Interviewer: The target is peptide methionine sulfoxide reductase MsrA, from Gammaproteobacteria.

Target sequence: MMTEQSSDLPFIVFGMGCFWGAEKRLSEILGVADVESGYAGGETQNATYQEVLGLEKALKMGLAEQRNHAEVIKVTYHPEQVSLETLLAHFWENHNPTQGDRQGNDVGSNYRSAIYYRTEAEKQLAHASRTLYQQALQAQGFGRITTEIAELRNYSRAEEYHQDYLQKNPAGYCGLGGTGVRYPEK

Starting minibinder sequence: MSEIMRQLRNLNLTAAQLRKMTIDLLEEIQRKGEATEQDMKDLHALLSAYEKQMKEEARQRGVQ

Predicted structure:
């Protein structure tokens, strides 16, 4: 057997704003086996885009207090080809993790920066990487990281329309960009 | 037709009533852990009705 089946591969879940751009960015990394757009970190299973939008509208109107799902990507990878720390470096460098319930012009808790882990090793590395990147950000005059680092819960695959969106719709737009601050080398 | 849609069609609901109905629906969705297709239809209808009624009640009070 030359490769493992994808169902046995590790994955990490990232919220970094609009998942169209996030999916494109992370899928280009050598050693990434798959990137799936989804929802996670909220209170429901089998979530849909309309549910996420509806709850966010209710939150903005003061009609809810529930935690909404974030737009996320599920990054499945070959650990012998790419390390989790390398994926975290790409995560930190490819969005602004200091903006709370927004990413650039996309305002809403569904666009928040997040890392959702499944294992203790992933938890420890996620927190360690945040500490390193916070120091790098502060050295360049940026504020505090607001990324939610938590155990993965209530993950749902997003609708097929959202998968590979920018590949399917080259004229589409998702203005995902970072702070310009590099993740520190090991 | 859901009970919520029947009420929206047949009753003159205040903004306060629509607020409570919306909060109750969202709490029920959270309690059961999943939103059905009908729940989403009801939620969108409630949000639209609430926004409209809030504007109407503000207009009638002379408050902007």
């Amino acid at each position: 057997m030359m490769t493992e089946q994808s169902s046995d591969l590790p994955f990490i879940v990232f919220g970094m704003g609009c998942f169209w751009g996030a999916e494109k960015r992370l899928s280009e990394i050598l050693g990434v086996a798959d990137v799936e757009s989804g929802y996670a970190g909220g209170e429901t299973q089998n979530a849909t885009y309309q549910e996420v939008l509806g709850l966010e509208k209710a939150l903005k109107m003061g009609l809810a207090e529930q935690r909404n799902h974030a737009e996320v990507i599920k990054v499945t990878y070959h650990p012998e080809q790419v390390s989790l720390e390398t994926l975290l470096a790409h995560f930190w460098e490819n969005h602004n993790p200091t903006q709370g319930d927004r990413q650039g012009n996309d305002v809403g808790s569904n666009y928040r920066s997040a890392i959702y882990y499944r294992t203790e090793a992933e938890k420890q590395l996620a927190h360690a990487s945040r500490t390193l990147y916070q120091q790098a950000l502060q050295a360049q005059g940026f504020g505090r990281i607001t990324t939610e680092i938590a155990e993965l819960r209530n993950y749902s695959r997003a609708e097929e329309y959202h998968q590979d969106y920018l590949q399917k719709n080259p004229a589409g737009y998702c203005g995902l960009g970072g702070t310009g601050v590099r993740y520190p080398e090991k | 037709m859901s009970e919520i849609m029947r009420q929206l069609r047949n009753l003159n609901l205040t903004a306060a009533q629509l607020r409570k109905m919306t909060i109750d629906l969202l709490e029920e969705i959270q309690r059961k852990g999943e939103a059905t297709e009908q729940d989403m239809k009801d939620l969108h209808a409630l949000l639209s009705a609430y926004e409209k009624q809030m504007k109407e009640e503000a207009r009638q009070r002379g408050v902007q």

Every structure here is a prediction, and every effect on binding comes from a computed score rather than a measurement. With the starting binder as the template, how does the mutation E34T fare?

Designer: It is predicted to be neutral, so the template stays as it is. In the binder's loop between helices 2 and 3, E34 rests against the target's N46 and hydrogen-bonds to it. Threonine bonds instead to the backbone of the neighbouring Q45. One polar contact appears to stand in for the other, with little gained or lost.

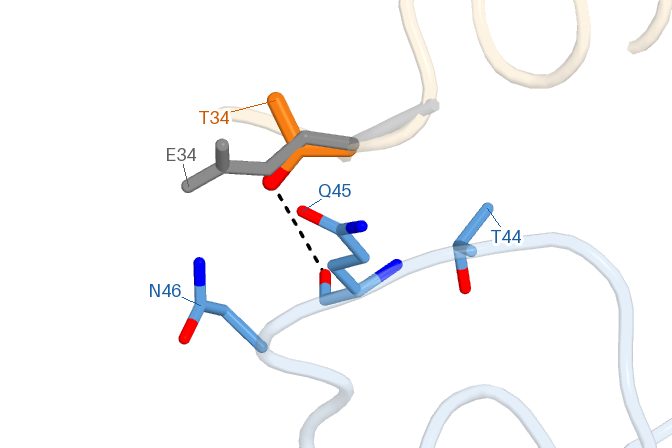
The binder's E34T mutation, with the old side chain in gray, the new one in orange, and target residues T44, Q45 and N46 in blue. Each close-up shows one of several predicted models, with close polar atoms joined by dashes; the text counts only contacts that most of the models share.

Interviewer: What does R19H do?

Designer: That mutant scores far below the template and is set aside. R19, on binder helix 2, lies against the target's L63 and makes a hydrogen bond to the backbone of G62. With histidine, the binder cannot be placed reliably, so there are no new contacts to interpret. Arginine's long stem can cover a leucine while its tip reaches a backbone carbonyl, and a short, rigid ring probably cannot do both.

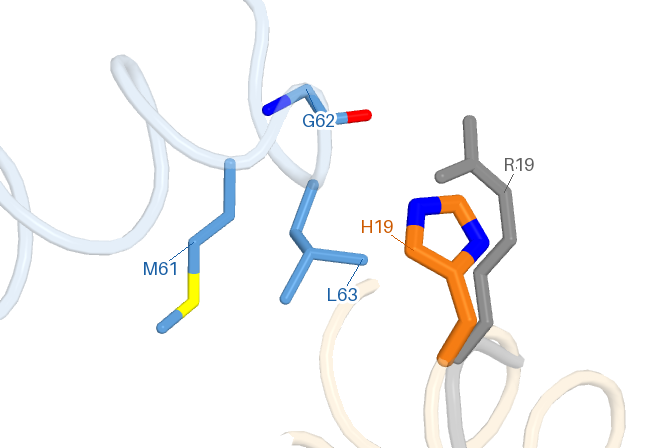
R19H laid onto the template's pose, with target residues M61, G62 and L63.

Interviewer: And S48D, on binder helix 3?

Designer: Predicted binding is much stronger, and this mutant becomes the template. Serine has no consistent partner on the target, whereas aspartate forms a salt bridge with the target's K57. The binder's E51 already pairs with that lysine, so two carboxylates about a helical turn apart now meet its positive charge.

Two hydrogen bonds also appear elsewhere, from binder Q30 to target E43 and from binder H44 to target Q50. The new charge pair is the most direct explanation, though those bonds may share in the gain.

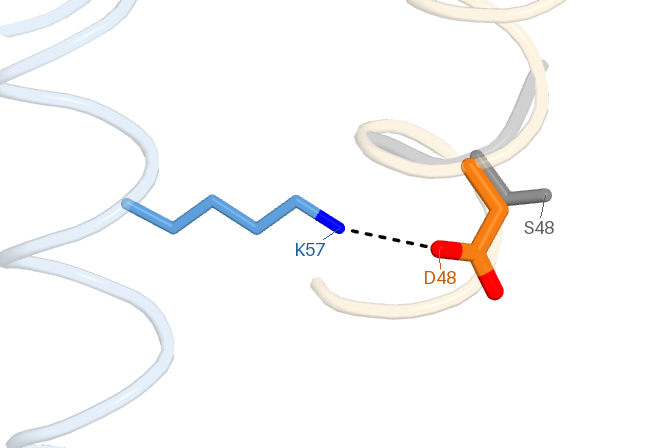
S48D beside the target's K57.

Interviewer: What happens next door, with L47K?

Designer: It is predicted to be strongly deleterious, and leucine stays. The binder's L47 sits against G54, K57 and A58 on a target helix, where the small glycine and alanine leave room for a nonpolar side chain. The lysine mutant yields no trustworthy arrangement of the complex. A likely reason is that it would partly bury a positive charge, right beside the target's own positive K57.

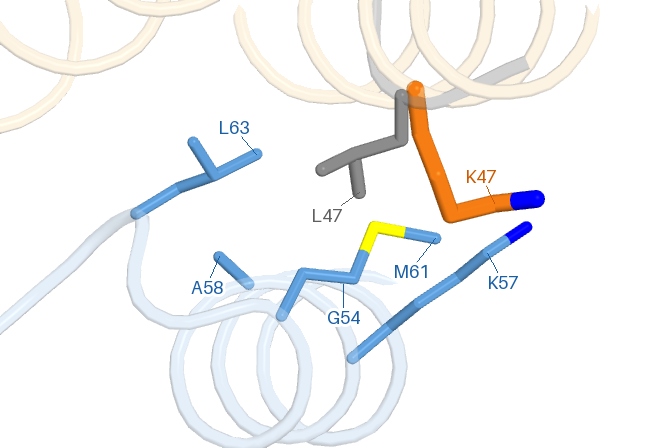
L47K overlaid on the template's pose, with target residues G54, K57, A58, M61 and L63.

Interviewer: How does E27K compare?

Designer: It scores above the template and is carried forward with S48D. The contacts don't explain why: on binder helix 2, both glutamate and lysine only graze the target's Q66. Reversing the charge might suit acidic target residues such as E43 at longer range, but that is conjecture.

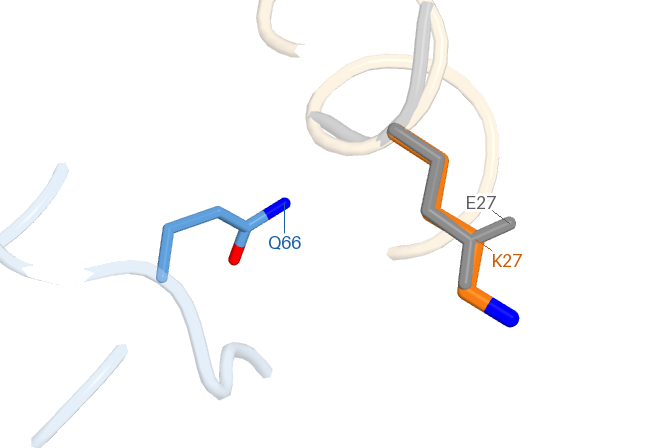
E27K near the target's Q66.

Interviewer: What about H44D?

Designer: The score is essentially unchanged, and the template keeps histidine. H44, on binder helix 3, hydrogen-bonds to both the side chain and the backbone of the target's Q50, and touches L53. Aspartate holds no lasting contact with the target, although binder M40 now meets Q50. That new packing may compensate, or the histidine's bonds may be worth little, since polar groups can bond to water instead.

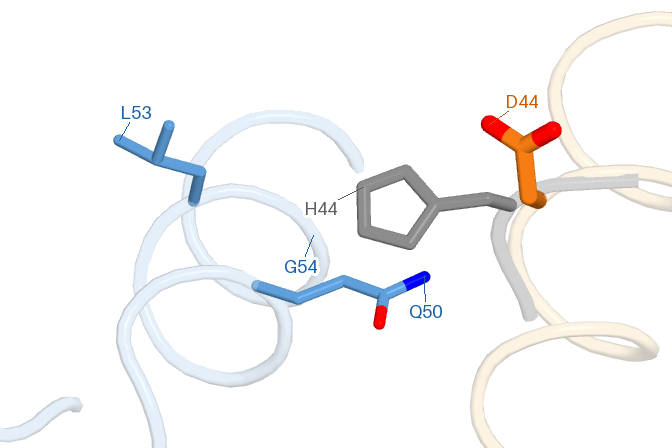
H44D with target residues Q50, L53 and G54.

Interviewer: And if M40 itself changes, in M40V?

Designer: The mutant is superior by the score, so M40V joins S48D and E27K in the template. Methionine, on binder helix 3, contacts the target's E51, while valine fits against both Q50 and E51. Elsewhere, binder Y50 loses its contact with target M61. A compact, branched side chain plausibly sits more closely against this stretch of target helix, and it has less flexibility to give up than methionine.

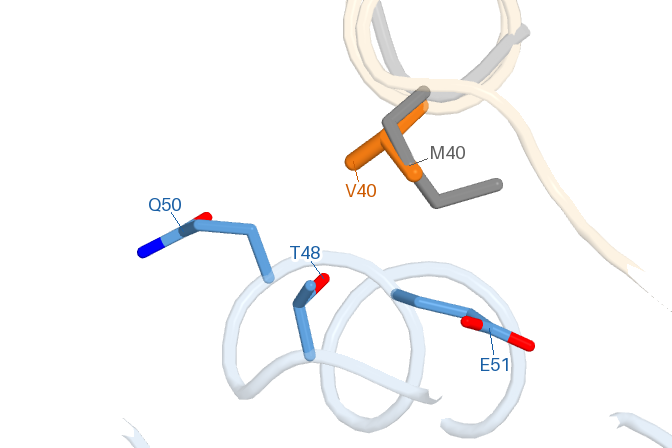
M40V with target residues T48, Q50 and E51.

Interviewer: Back in the binder's loop, what is the effect of G33Y?

Designer: Predicted binding is far weaker, so glycine is retained. The backbone of binder G33 hydrogen-bonds directly to the backbone of target Q45. With tyrosine, the prediction does not settle on a dependable binding mode. Glycine allows backbone angles that other residues find costly, so the loop may need it to present that bond. The bulky ring could also simply lack room.

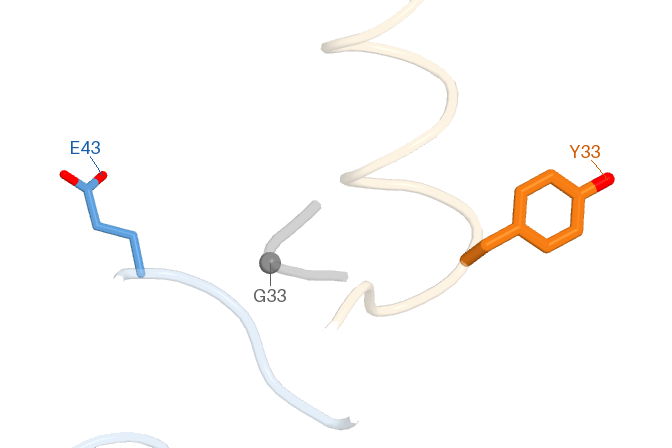
G33Y superimposed on the template's pose, with the target's E43.

Interviewer: How does A35P score?

Designer: Far below the template, which keeps alanine. In the same binder loop, A35 touches the target's E51. Proline keeps that contact and adds target T44, and binder Y50 regains target M61, so the contacts alone don't account for the drop. Proline restricts the backbone and removes an amide hydrogen, which may strain the loop in a way that extra packing cannot repay.

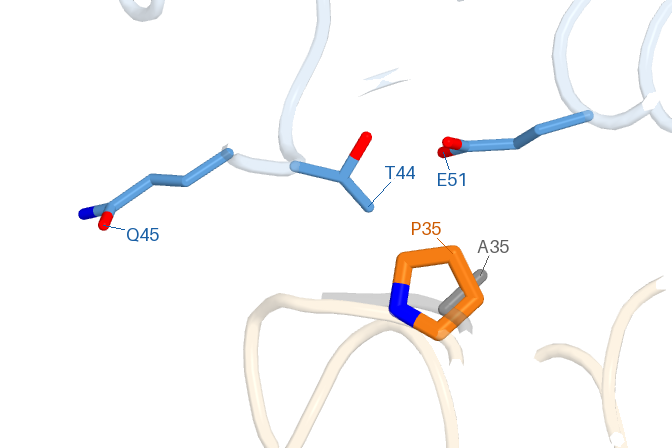
A35P with target residues T44, Q45 and E51.

Interviewer: What about E34S, between those two positions?

Designer: It comes out about level with the template and is not adopted. Serine gives up glutamate's hydrogen bond and packing with target N46, and only brushes T44 and Q45. That puts E34T in a different light: because serine does about as well without a replacement bond, the contact with N46 probably contributes little in the first place.

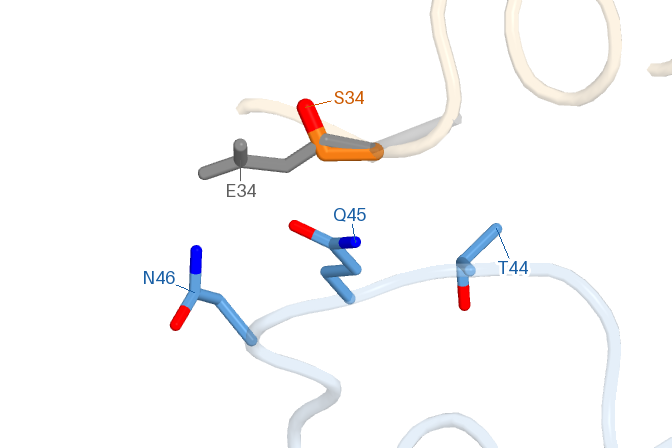
E34S with target residues T44, Q45 and N46.

Interviewer: Returning to binder position 47, how does L47Y fare?

Designer: It is markedly inferior by the score and is dropped. Tyrosine touches the target's K57 and M61, but loses leucine's contacts with G54 and A58. Its neighbours are affected too. The binder's D48 and E51 both lose their salt bridges to K57, and that same E51 comes away from target M61, although binder Y50 gains contact with it. The ring seems too large for this shallow patch, and probably disrupts the charge pairs around it.

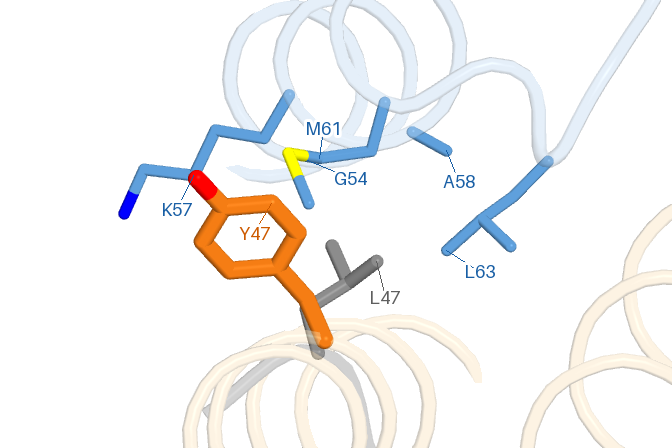
L47Y with target residues G54, K57, A58, M61 and L63.

Interviewer: And L47I?

Designer: That mutation is predicted to be neutral, and the template is unchanged. Isoleucine preserves the contacts with target G54, K57 and A58, and also reaches M61 without a clear benefit. Taken with lysine and tyrosine, it suggests that this site suits a medium-sized aliphatic side chain, while the position of the branch matters little.

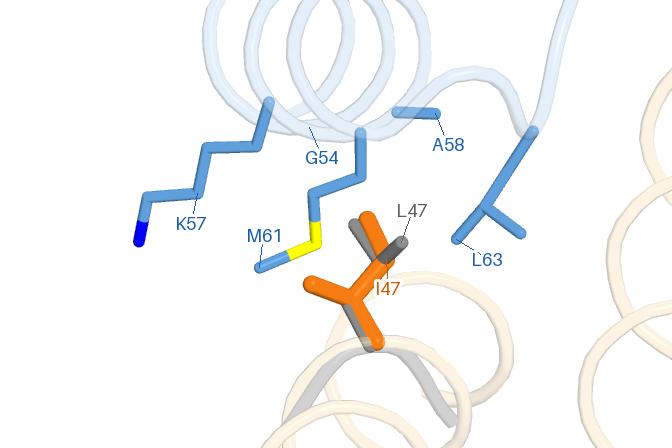
L47I with target residues G54, K57, A58, M61 and L63.

Interviewer: What does Q30S do on binder helix 2?

Designer: Predicted binding is about the same, so glutamine remains. Q30 hydrogen-bonds to the target's E43 and leans on Q66. Serine no longer lies against Q66, but still bonds to E43. A small donor is apparently enough for that carboxylate. Since both residues make the bond, this comparison cannot tell us whether the bond itself is needed.

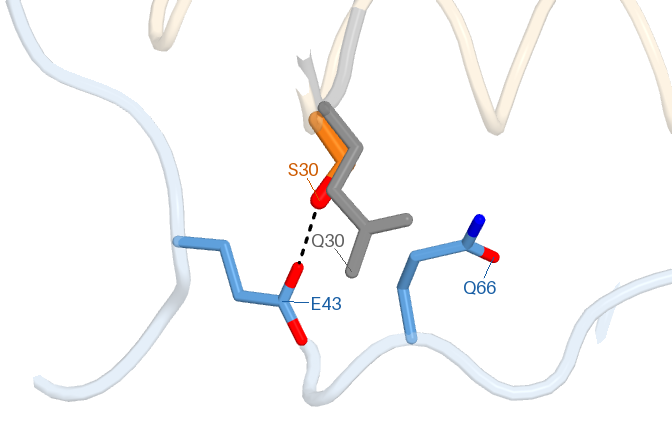
Q30S with target residues E43 and Q66.

Interviewer: How does H44F compare with the template?

Designer: The two score alike, and histidine is kept. Phenylalanine cannot make histidine's hydrogen bonds to target Q50, but it lies against that residue and maintains the contacts with L53 and G54. The binder's L47 and Y50 also pick up target M61. Packing could be replacing the polar bonds. However, aspartate is also neutral here without any stable contact, so the simpler inference is that position 44 is tolerant.

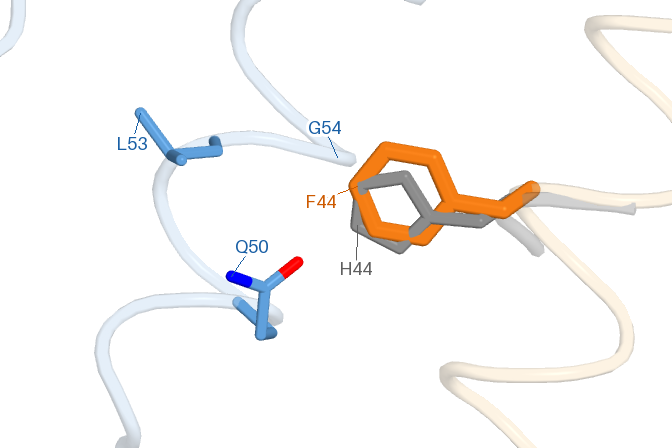
H44F with target residues Q50, L53 and G54.

Interviewer: What is the result for T22Y?

Designer: It scores far below the template and is not kept. T22, on binder helix 2, sits against the target's L63. Tyrosine retains that contact and extends to A58, while binder Y50 gains target M61. The losses come farther along the binder: L26 loses its backbone hydrogen bond to target Q66, Q30 its bond to target E43, and A35 its contact with target E51. This pattern suggests that the large ring acts as a wedge, shifting the rest of helix 2 and the following loop away from their partners.

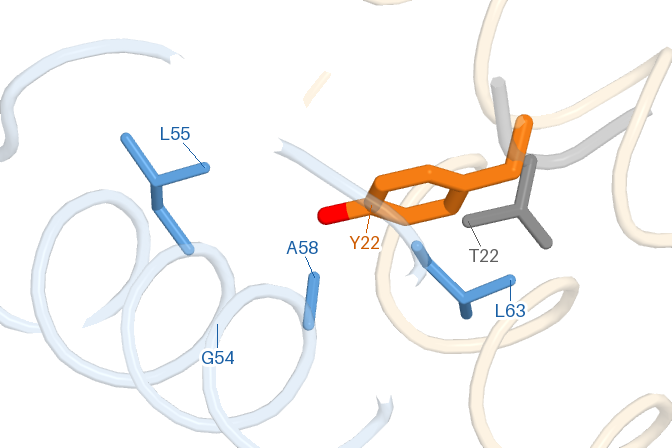
T22Y with target residues G54, L55, A58 and L63.

Interviewer: Which design ranks highest overall?

Designer: The one carrying E27K, M40V and S48D. It scores far above the starting binder, and its interface is predicted with confidence.

Its sequence is: MSEIMRQLRNLNLTAAQLRKMTIDLLKEIQRKGEATEQDVKDLHALLDAYEKQMKEEARQRGVQ

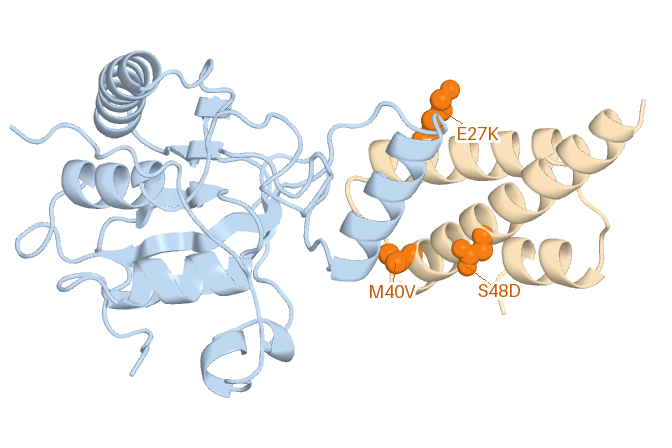
The whole final complex, with the target in pale blue, the binder in pale orange, and the side chains of E27K, M40V and S48D as orange spheres.

Interviewer: So what does this target want from a binder?

Designer: On binder helix 3, the predictions favor an aliphatic contact with acidic residues beside it. Leucine or isoleucine at 47 covers the target's G54 and A58, while the binder's D48 and E51 pair with target K57. At binder position 40, compact valine is preferred to methionine against the target's Q50 and E51.

The target's L63 is surrounded by the binder's R19, T22, I23 and Y50. There the predictions favor the long reach of arginine at 19 and the modest size of threonine at 22, while positions 23 and 50 are untested. They also favor lysine over glutamate at binder position 27, for no clear structural reason, and glycine at 33 and alanine at 35 in the loop that meets target Q45.

Binder positions 30, 34 and 44 accept the replacements tried, even where hydrogen bonds disappear. The changes to avoid, by these predictions, are histidine at 19, lysine at 47, proline at 35, and a bulky tyrosine at 22, 33 or 47. A side chain that fits the available space and leaves its neighbours' interactions intact appears to count for more than one that merely touches more of the target.